The target was a spore coat protein from the Terrabacteria group.

Target sequence: MELSIKEKLLLEDQRDNEAVCVKTYTEYSNRADDSVLKNIFADHAKVEQEHYDTLTKILNGQVPPMAQGQKQDNKYQFKGIHTTGTDNDKYLCENVLVAEKYVSSNYDTAIFECGDHNIRQILNHIQKEEQEHGEHIYNYMQSRGMYNVQ

Starting binder sequence: GVEGLPKEARLAYDFLEDAADIMFELGLTKRKAKRMVRRLLKRPAEVLGLTPAETAEVLELILAYVRAKFAGDGDDDDNDNDND

In silico complex, binder last:
Amino acid sequence: MELSIKEKLLLEDQRDNEAVCVKTYTEYSNRADDSVLKNIFADHAKVEQEHYDTLTKILNGQVPPMAQGQKQDNKYQFKGIHTTGTDNDKYLCENVLVAEKYVSSNYDTAIFECGDHNIRQILNHIQKEEQEHGEHIYNYMQSRGMYNVQ
Amino acid sequence: GVEGLPKEARLAYDFLEDAADIMFELGLTKRKAKRMVRRLLKRPAEVLGLTPAETAEVLELILAYVRAKFAGDGDDDDNDNDND
Repeated sequence: MELSIKEKLLLEDQRDNEAVCVKTYTEYSNRADDSVLKNIFADHAKVEQEHYDTLTKILNGQVPPMAQGQKQDNKYQFKGIHTTGTDNDKYLCENVLVAEKYVSSNYDTAIFECGDHNIRQILNHIQKEEQEHGEHIYNYMQSRGMYNVQ
Repeated sequence: GVEGLPKEARLAYDFLEDAADIMFELGLTKRKAKRMVRRLLKRPAEVLGLTPAETAEVLELILAYVRAKFAGDGDDDDNDNDND
């Protein structure tokens, strides 16, 4: 299976973006005040590393055979938990939520430009995982009173 | 300057600055870093509701930051900046 030049450039950009995400989540895990948030960020860093590794395999000419599997895990549910978070942790959450929206939009572009059905399915799965990261951050922020009342 | 940005524009800028620092640590080229920050700005500008003027100001500031941070990179990419 060969990628076009355009496909390779898009996937290389996504792989590099995933490397940025791994380091961002790793660094933010160290900077977070709340141990719960530290764990969320560390878990996300591991998943972003898996995304990086998957894109690397695709760029090396591999196409994993089960691109259609999906995780259906509602991890990080904080219903009934209402504590006050720190301003530092709010800042970190706001930044990574912006990053997740950005990363998800870039996968939209890559999905529409790749010709291979299995690659599209793999990218769809990765995009779903980025959206799950956004949901985890939203739930955490809600549990810590980090949303504006307006 | 950065200090004069409205809250949403400052949030977008701060995120891009963190990303650029990481791109430098990863050894990405100045040209790729400039391309990535342009693309990284597009979605937050839409989501955060930045005006075209605010978006242009954030972009100018982050590109200046990237040029300074990556000063040892010999790539001249003015023409590459026209190709999103």

All structures and binding effects described here are model predictions, and experiments might show something different.

## Variant 1: G74P

The replacement G74P left the binder's predicted affinity essentially unchanged. Proline restricts a backbone that glycine leaves flexible, but neither residue made a lasting contact with the target from this loop position. The starting design was retained.

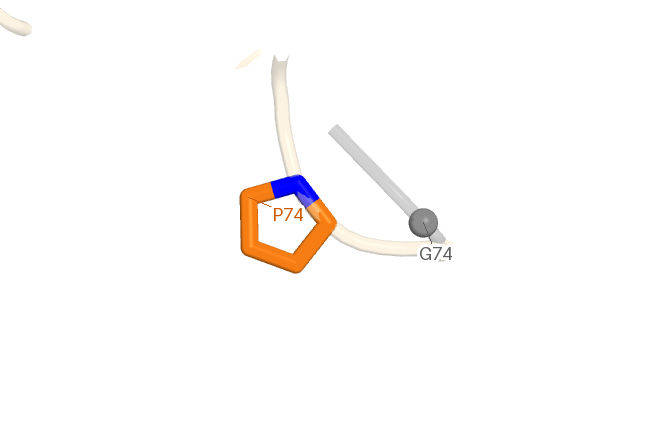
The G74P site, with the old side chain in gray and the new one in orange; target residues, blue in the close-ups, are too distant to appear here. In every panel, a dashed line is a polar contact in that particular model; the text follows the consensus of the predictions, so the two can differ.

## Variant 2: D14L and V47L

With D14L in helix 1 and V47L in helix 2, the binder scored about level with the starting design. Leu14 rested against target Tyr91 as aspartate had, and Leu47 took over valine's contact with target Lys101. Neither leucine found a new partner, and neither was kept.

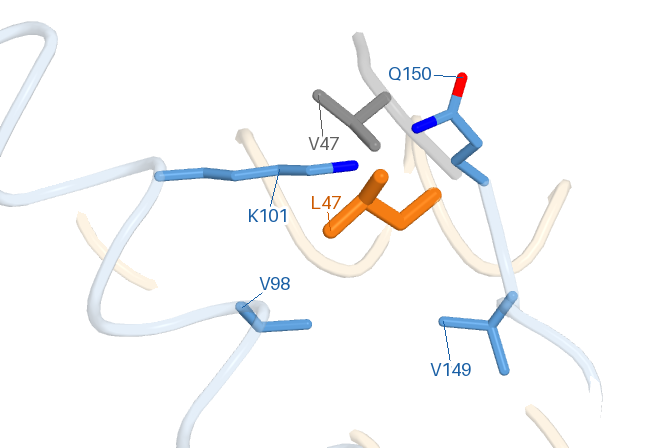
The V47L replacement beside target Val98, Lys101, Val149 and Gln150.

## Variant 3: M36Q

The helix 2 replacement M36Q was inferior by the score. Binder Met36 had lain against target Asp16 and Asn17, whereas the glutamine variant could not be placed reliably on the target. A flexible nonpolar chain may suit this site better than an amide, although there was no dependable structure to support that inference. Methionine stayed.

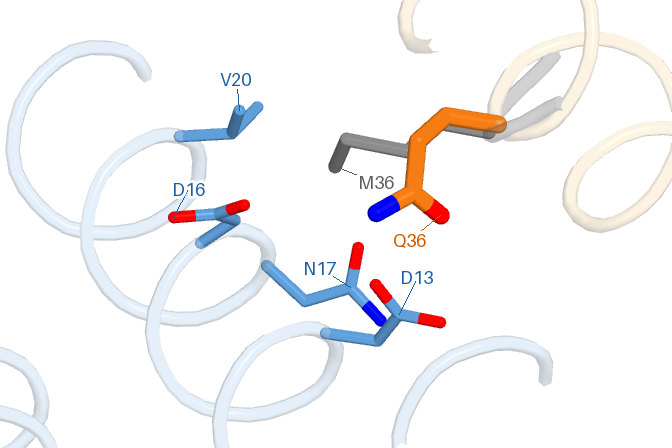
The M36Q replacement with target Asp13, Asp16, Asn17 and Val20.

## Variant 4: L26D

A binder carrying L26D in helix 1 was predicted to bind more weakly. Leu26 had covered target Ala19, Val20 and Lys23, whose methyl and methylene groups offer a largely nonpolar surface. The binding geometry with aspartate was uncertain, but burying a short, charged side chain there would plausibly cost hydration and give little packing in return. Leucine was retained.

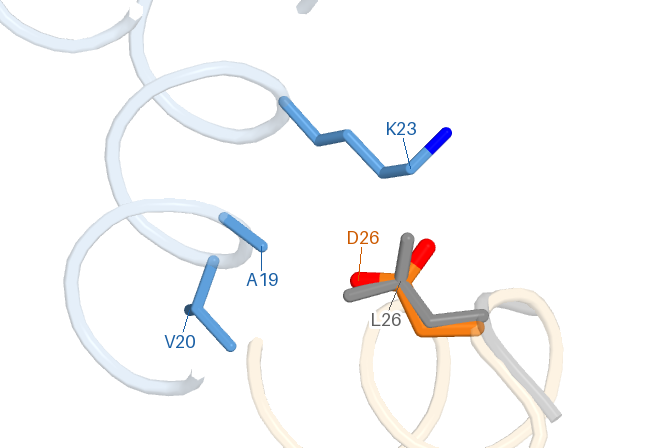
The L26D replacement facing target Ala19, Val20 and Lys23.

## Variant 5: A19Q

The replacement A19Q, also in helix 1, was far superior to the starting design by the score. Binder Ala19 had made no persistent contact, while the longer glutamine reached target Thr24 and formed a hydrogen bond. An amide can donate to or accept from a threonine hydroxyl, and this added reach and pairing probably contributed to the gain.

Elsewhere, the backbone of binder Phe15 gained a hydrogen bond to target Tyr91, and binder Met36 met target Tyr102, while binder Asp14 lost contact with Tyr91. This variant became the best design so far.

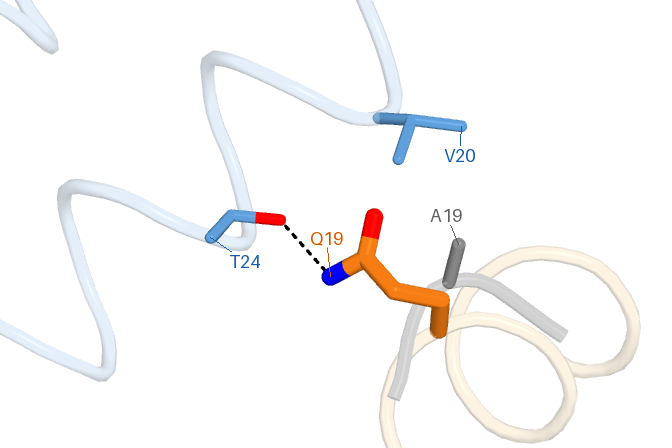
The A19Q replacement near target Val20 and Thr24.

## Variant 6: K32H

Introducing K32H into helix 2 of the Gln19 design made predicted binding much weaker. Lys32 had formed a salt bridge with target Asp13, hydrogen-bonded to its backbone and leaned against target Asp16. Histidine touched Asp16 and hydrogen-bonded to it, but no longer engaged Asp13. Being shorter and mostly uncharged, it was probably a poorer match for this acidic patch. Lysine stayed.

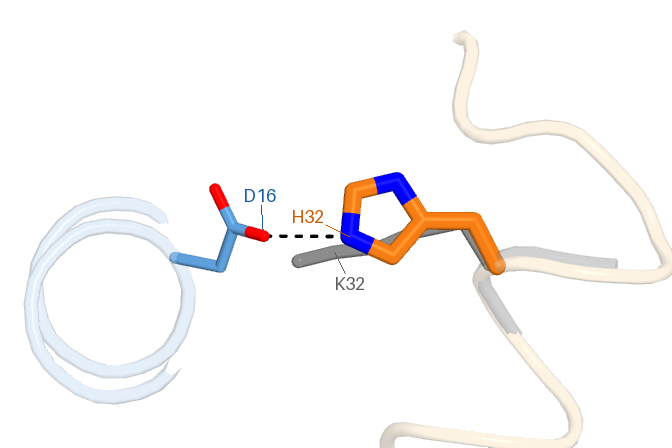
The K32H replacement beside target Asp16, with the old binder superimposed on the new pose.

## Variant 7: F15K and V47K

Together, F15K in helix 1 and V47K in helix 2 were far inferior by the score. Binder Phe15 had packed against target Asn95 and Val98. Lys15 instead lay along target Tyr91 and Asn95 and formed a salt bridge with Glu94. Binder Val47 had also touched Val98, whereas Lys47 found no stable partner.

Binder Asp14 and Asp18 gained hydrogen bonds to target Tyr91, but binder Leu11 lost its packing there, and binder Arg43 came close to the like charge of target Lys101. Uncovering the nonpolar Val98 may have outweighed the new polar contacts. The loss could not be assigned to either lysine alone, and both were discarded.

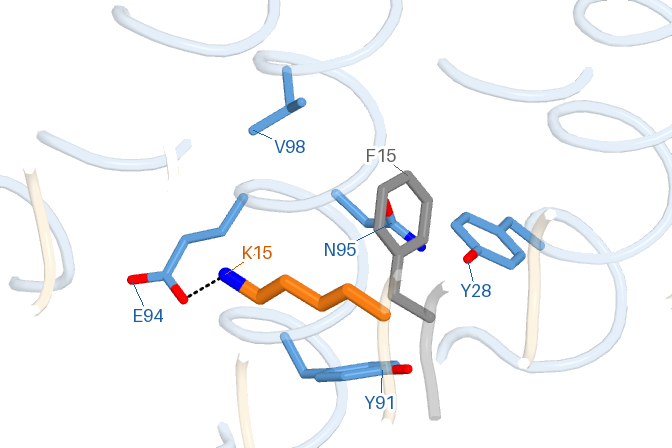
The F15K replacement among target Tyr28, Tyr91, Glu94, Asn95 and Val98.

## Variant 8: Q19L and L28K

The variant combining Q19L with the loop replacement L28K was predicted to bind much more weakly. Leu19 touched target Val20 but could not keep glutamine's hydrogen bond to Thr24, and Lys28 only grazed target Asp16, against which leucine had packed.

The binder also shifted on the target. Its Arg39 gained a salt bridge with target Asp13, but its Phe15 backbone, Asp18 and Ile22 lost their links to target Tyr91, Arg31 and Thr24, respectively. Either replacement could have caused this wider disturbance, and neither was kept.

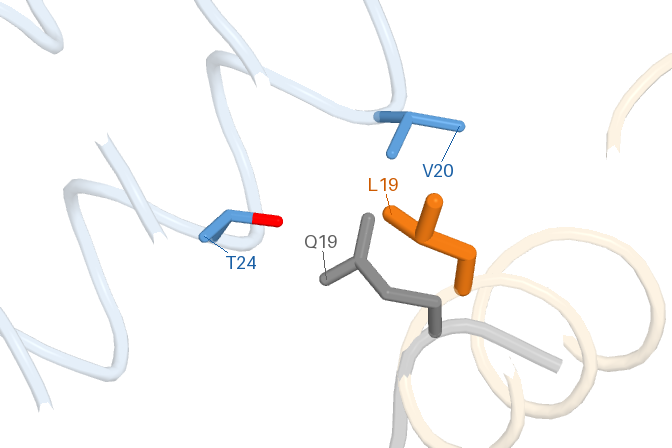
The Q19L replacement with target Val20 and Thr24.

## Variant 9: D18E and R43V

Pairing D18E in helix 1 with R43V in helix 2 gave tighter predicted binding. Glu18, a methylene longer than aspartate, preserved the salt bridge with target Arg31 and added hydrogen bonds to target Tyr28 and Tyr91. Binder Arg43 had touched only target Lys101, whereas the compact valine nestled against Val98, Lys101 and Tyr102. Longer reach at one site and nonpolar packing without charge repulsion at the other were both plausible contributions.

Binder Met36 exchanged target Tyr102 for Asn17, binder Arg39 replaced Lys32 in a salt bridge with target Asp13, and the backbone bond from binder Phe15 to target Tyr91 disappeared. Both replacements joined Gln19 in the best design so far.

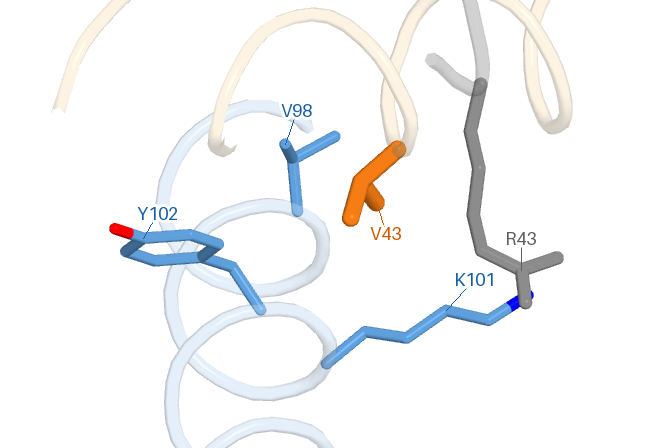
The R43V replacement beside target Val98, Lys101 and Tyr102.

## Variant 10: M23L and L40I

The replacements M23L in helix 1 and L40I in helix 2 produced a design that was inferior by the score. Leu23 packed against target Val20, which methionine had only brushed, and Ile40 met target Tyr102 as leucine had. These contacts did not explain the decline. The pair was dropped.

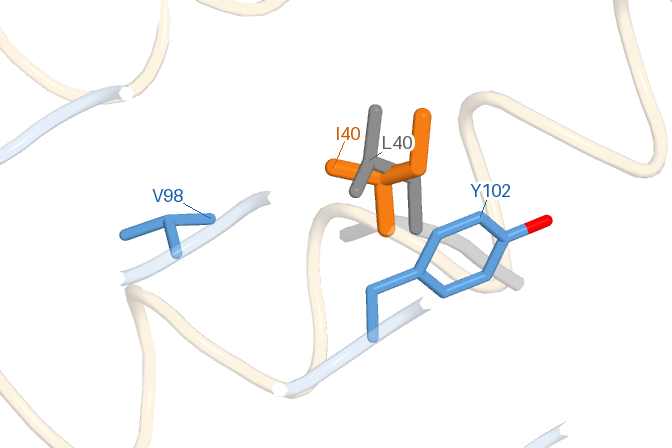
The L40I replacement near target Val98 and Tyr102.

## Variant 11: Q19Y and K32Y

Predicted binding was about the same after Q19Y and K32Y. Tyr19 gave up the hydrogen bond to target Thr24 but spread across target Val20, Thr24, Asn95 and Ala99, bonding to the side chain and backbone of Asn95. Tyr32 exchanged lysine's salt bridge with target Asp16 for packing there and hydrogen bonds to target Asn17.

Binder Phe15 and Glu18 gained packing around target Tyr91, while binder Ile22 and Met36 lost touch with target Glu27 and Asn17, respectively. Each tyrosine may have made up for the contact it displaced, or a gain at one site may have hidden a loss at the other. Gln19 and Lys32 remained.

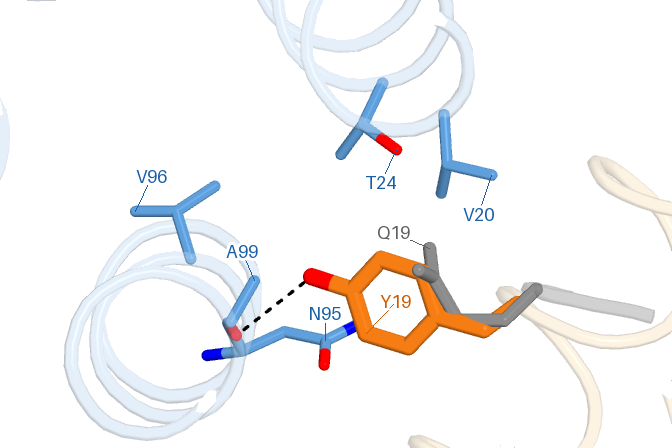
The Q19Y replacement among target Val20, Thr24, Asn95, Val96 and Ala99.

## Variant 12: F15W and E18Q

With F15W and E18Q in helix 1, the binder was expected to bind far more weakly. Trp15 kept phenylalanine's contacts with target Asn95 and Val98 and extended to Ala99. Gln18 still hydrogen-bonded to target Tyr28 and Tyr91 but, lacking a charge, lost the salt bridge with Arg31.

Binder Leu11, Gln19 and Ile22 also lost their respective interactions with target Tyr91, Thr24 and Glu27. The bulkier ring may have unsettled the helix, the missing charge may have mattered, or both. Neither replacement was carried forward.

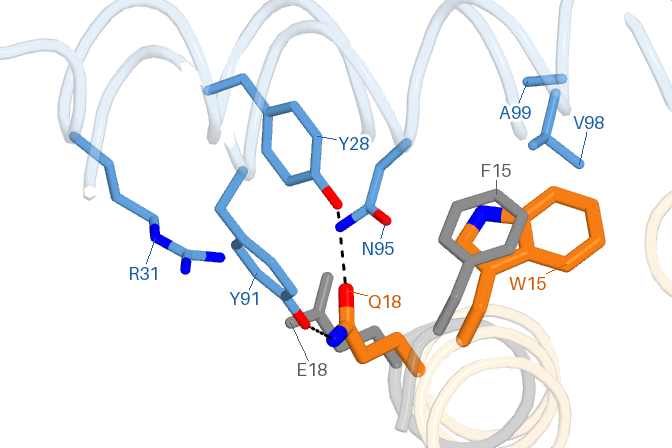
The F15W and E18Q replacements with target Tyr28, Arg31, Tyr91, Asn95, Val98 and Ala99.

## Variant 13: F15Y and R35D

The combination of F15Y in helix 1 and R35D in helix 2 was far inferior by the score. Tyr15 preserved the packing against target Asn95 and Val98 and added hydrogen bonds involving Tyr91 and Asn95. Binder Arg35 had formed a salt bridge with target Asp13, but Asp35 made no sustained contact, although binder Lys32 regained its own bridge to Asp13. Reversing a charge near an acidic patch seemed the likelier cause, but it was not tested alone. The pair was rejected.

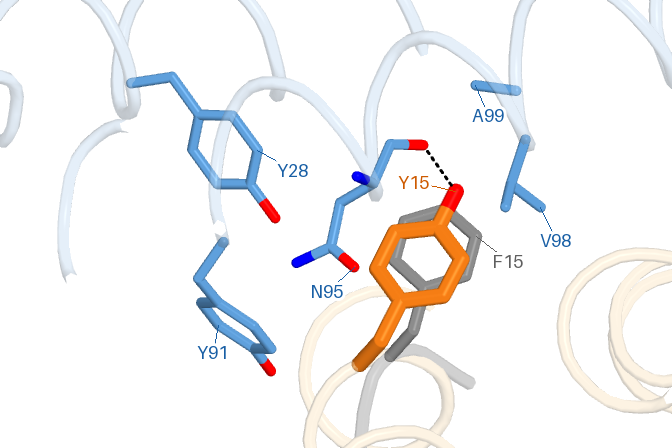
The F15Y replacement beside target Tyr28, Tyr91, Asn95, Val98 and Ala99.

## Variant 14: E18D and Q19H

The adjacent replacements E18D and Q19H weakened predicted binding greatly. The shorter Asp18 kept a hydrogen bond to target Tyr91 but lost Tyr28 and Arg31, and His19 rested on target Val20 in place of bonding to Thr24. Binder Leu11 and Ile22 also parted from target Tyr91 and Glu27, respectively. Aspartate had reached Arg31 in an earlier design containing Gln19, which suggested that these neighboring positions influenced each other. Glu18 and Gln19 were retained.

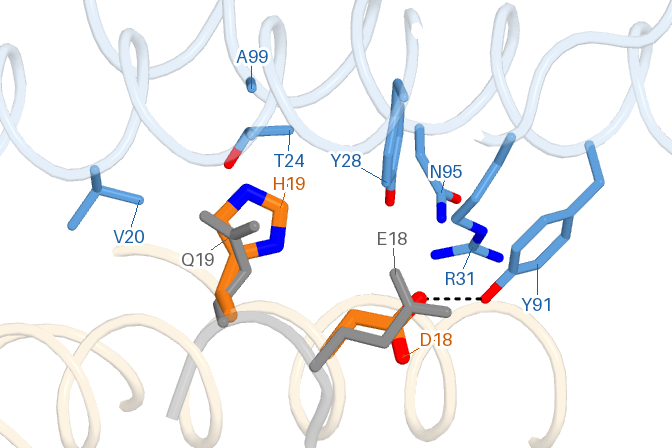
The E18D and Q19H replacements with target residues including Val20, Thr24, Tyr28, Arg31 and Tyr91.

## Variant 15: R39K

The helix 2 replacement R39K was neither superior nor inferior by the score. Arg39 had formed a salt bridge with target Asp13 and packed against target Tyr102, while lysine made only glancing contact with either. Those interactions may have added little, perhaps because binder Arg35 also paired with Asp13 and lysine preserved the positive charge. Arginine stayed.

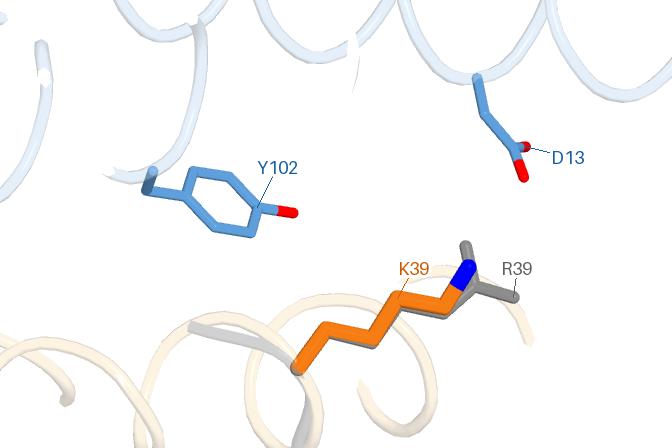
The R39K replacement near target Asp13 and Tyr102.

## Variant 16: P44A and L48R

A variant with P44A and L48R, both in helix 2, was predicted to bind more tightly than the best design so far. Ala44 maintained proline's contact with target Val98. Leu48 had lacked a consistent partner, whereas the long Arg48 lay along target Glu94, formed a salt bridge with it and hydrogen-bonded to target Asn95.

The backbones of binder Leu11 and Phe15 gained hydrogen bonds to target Tyr91, and binder Lys32 recovered its salt bridge with target Asp13. Binder Ile22 lost contact with target Glu27, and binder Glu25 lost its packing and salt bridge with target Lys23. Arginine's new contacts offered a ready explanation, but alanine generally suits a helix better than proline and may have contributed. Both replacements were kept.

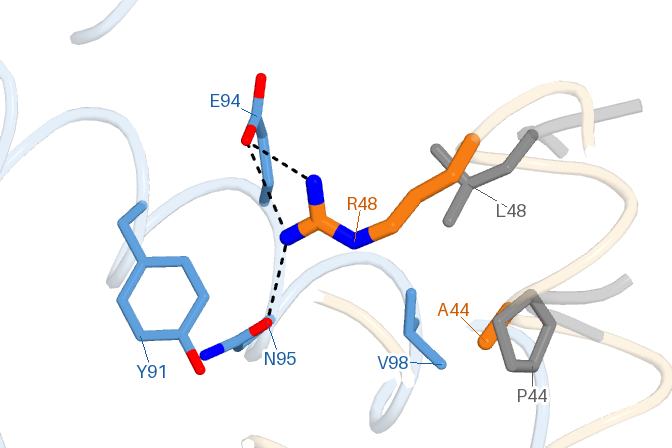
The L48R and P44A replacements with target Tyr91, Glu94, Asn95 and Val98.

## The resulting design

The best design overall carried D18E, A19Q, R43V, P44A and L48R. It was far superior to the start by the score, and its interface was predicted with confidence.

Final binder sequence: GVEGLPKEARLAYDFLEEQADIMFELGLTKRKAKRMVRRLLKVAAEVRGLTPAETAEVLELILAYVRAKFAGDGDDDDNDNDND

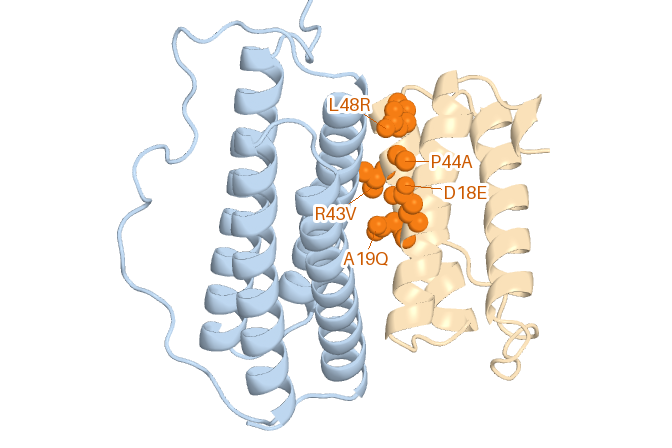
The whole final complex, with the target in pale blue, the binder in pale orange and the side chains that differ from the start as orange spheres.

The predictions favored nonpolar packing bordered by polar side chains long enough to reach their partners. Binder Ile22 and Leu26 covered the surface around target Val20, while binder Leu11, Phe15, Leu40, Val43, Ala44 and Val47 covered the stretch through target Tyr91, Val98 and Tyr102. The preferred polar residues were glutamate at binder position 18, for target Tyr28 and Arg31, and glutamine at 19, for target Thr24. Positive side chains at binder positions 32 and 35 matched the acidic patch of target Asp13 and Asp16, and arginine at 48 matched target Glu94. Tyrosines at 19 and 32 were tolerated as a pair.

Among single replacements in the binder, the predictions disfavored aspartate at 26, glutamine at 36 and especially histidine at 32. Paired replacements argued, with less certainty about each position, against putting lysine in place of the nonpolar residues at 15, 28 and 47, shortening or neutralizing Glu18, using leucine or histidine at 19, and reversing the charge at 35. No variant that replaced binder Phe15 scored as well as its parent, so phenylalanine remained the favored side chain against target Asn95 and Val98.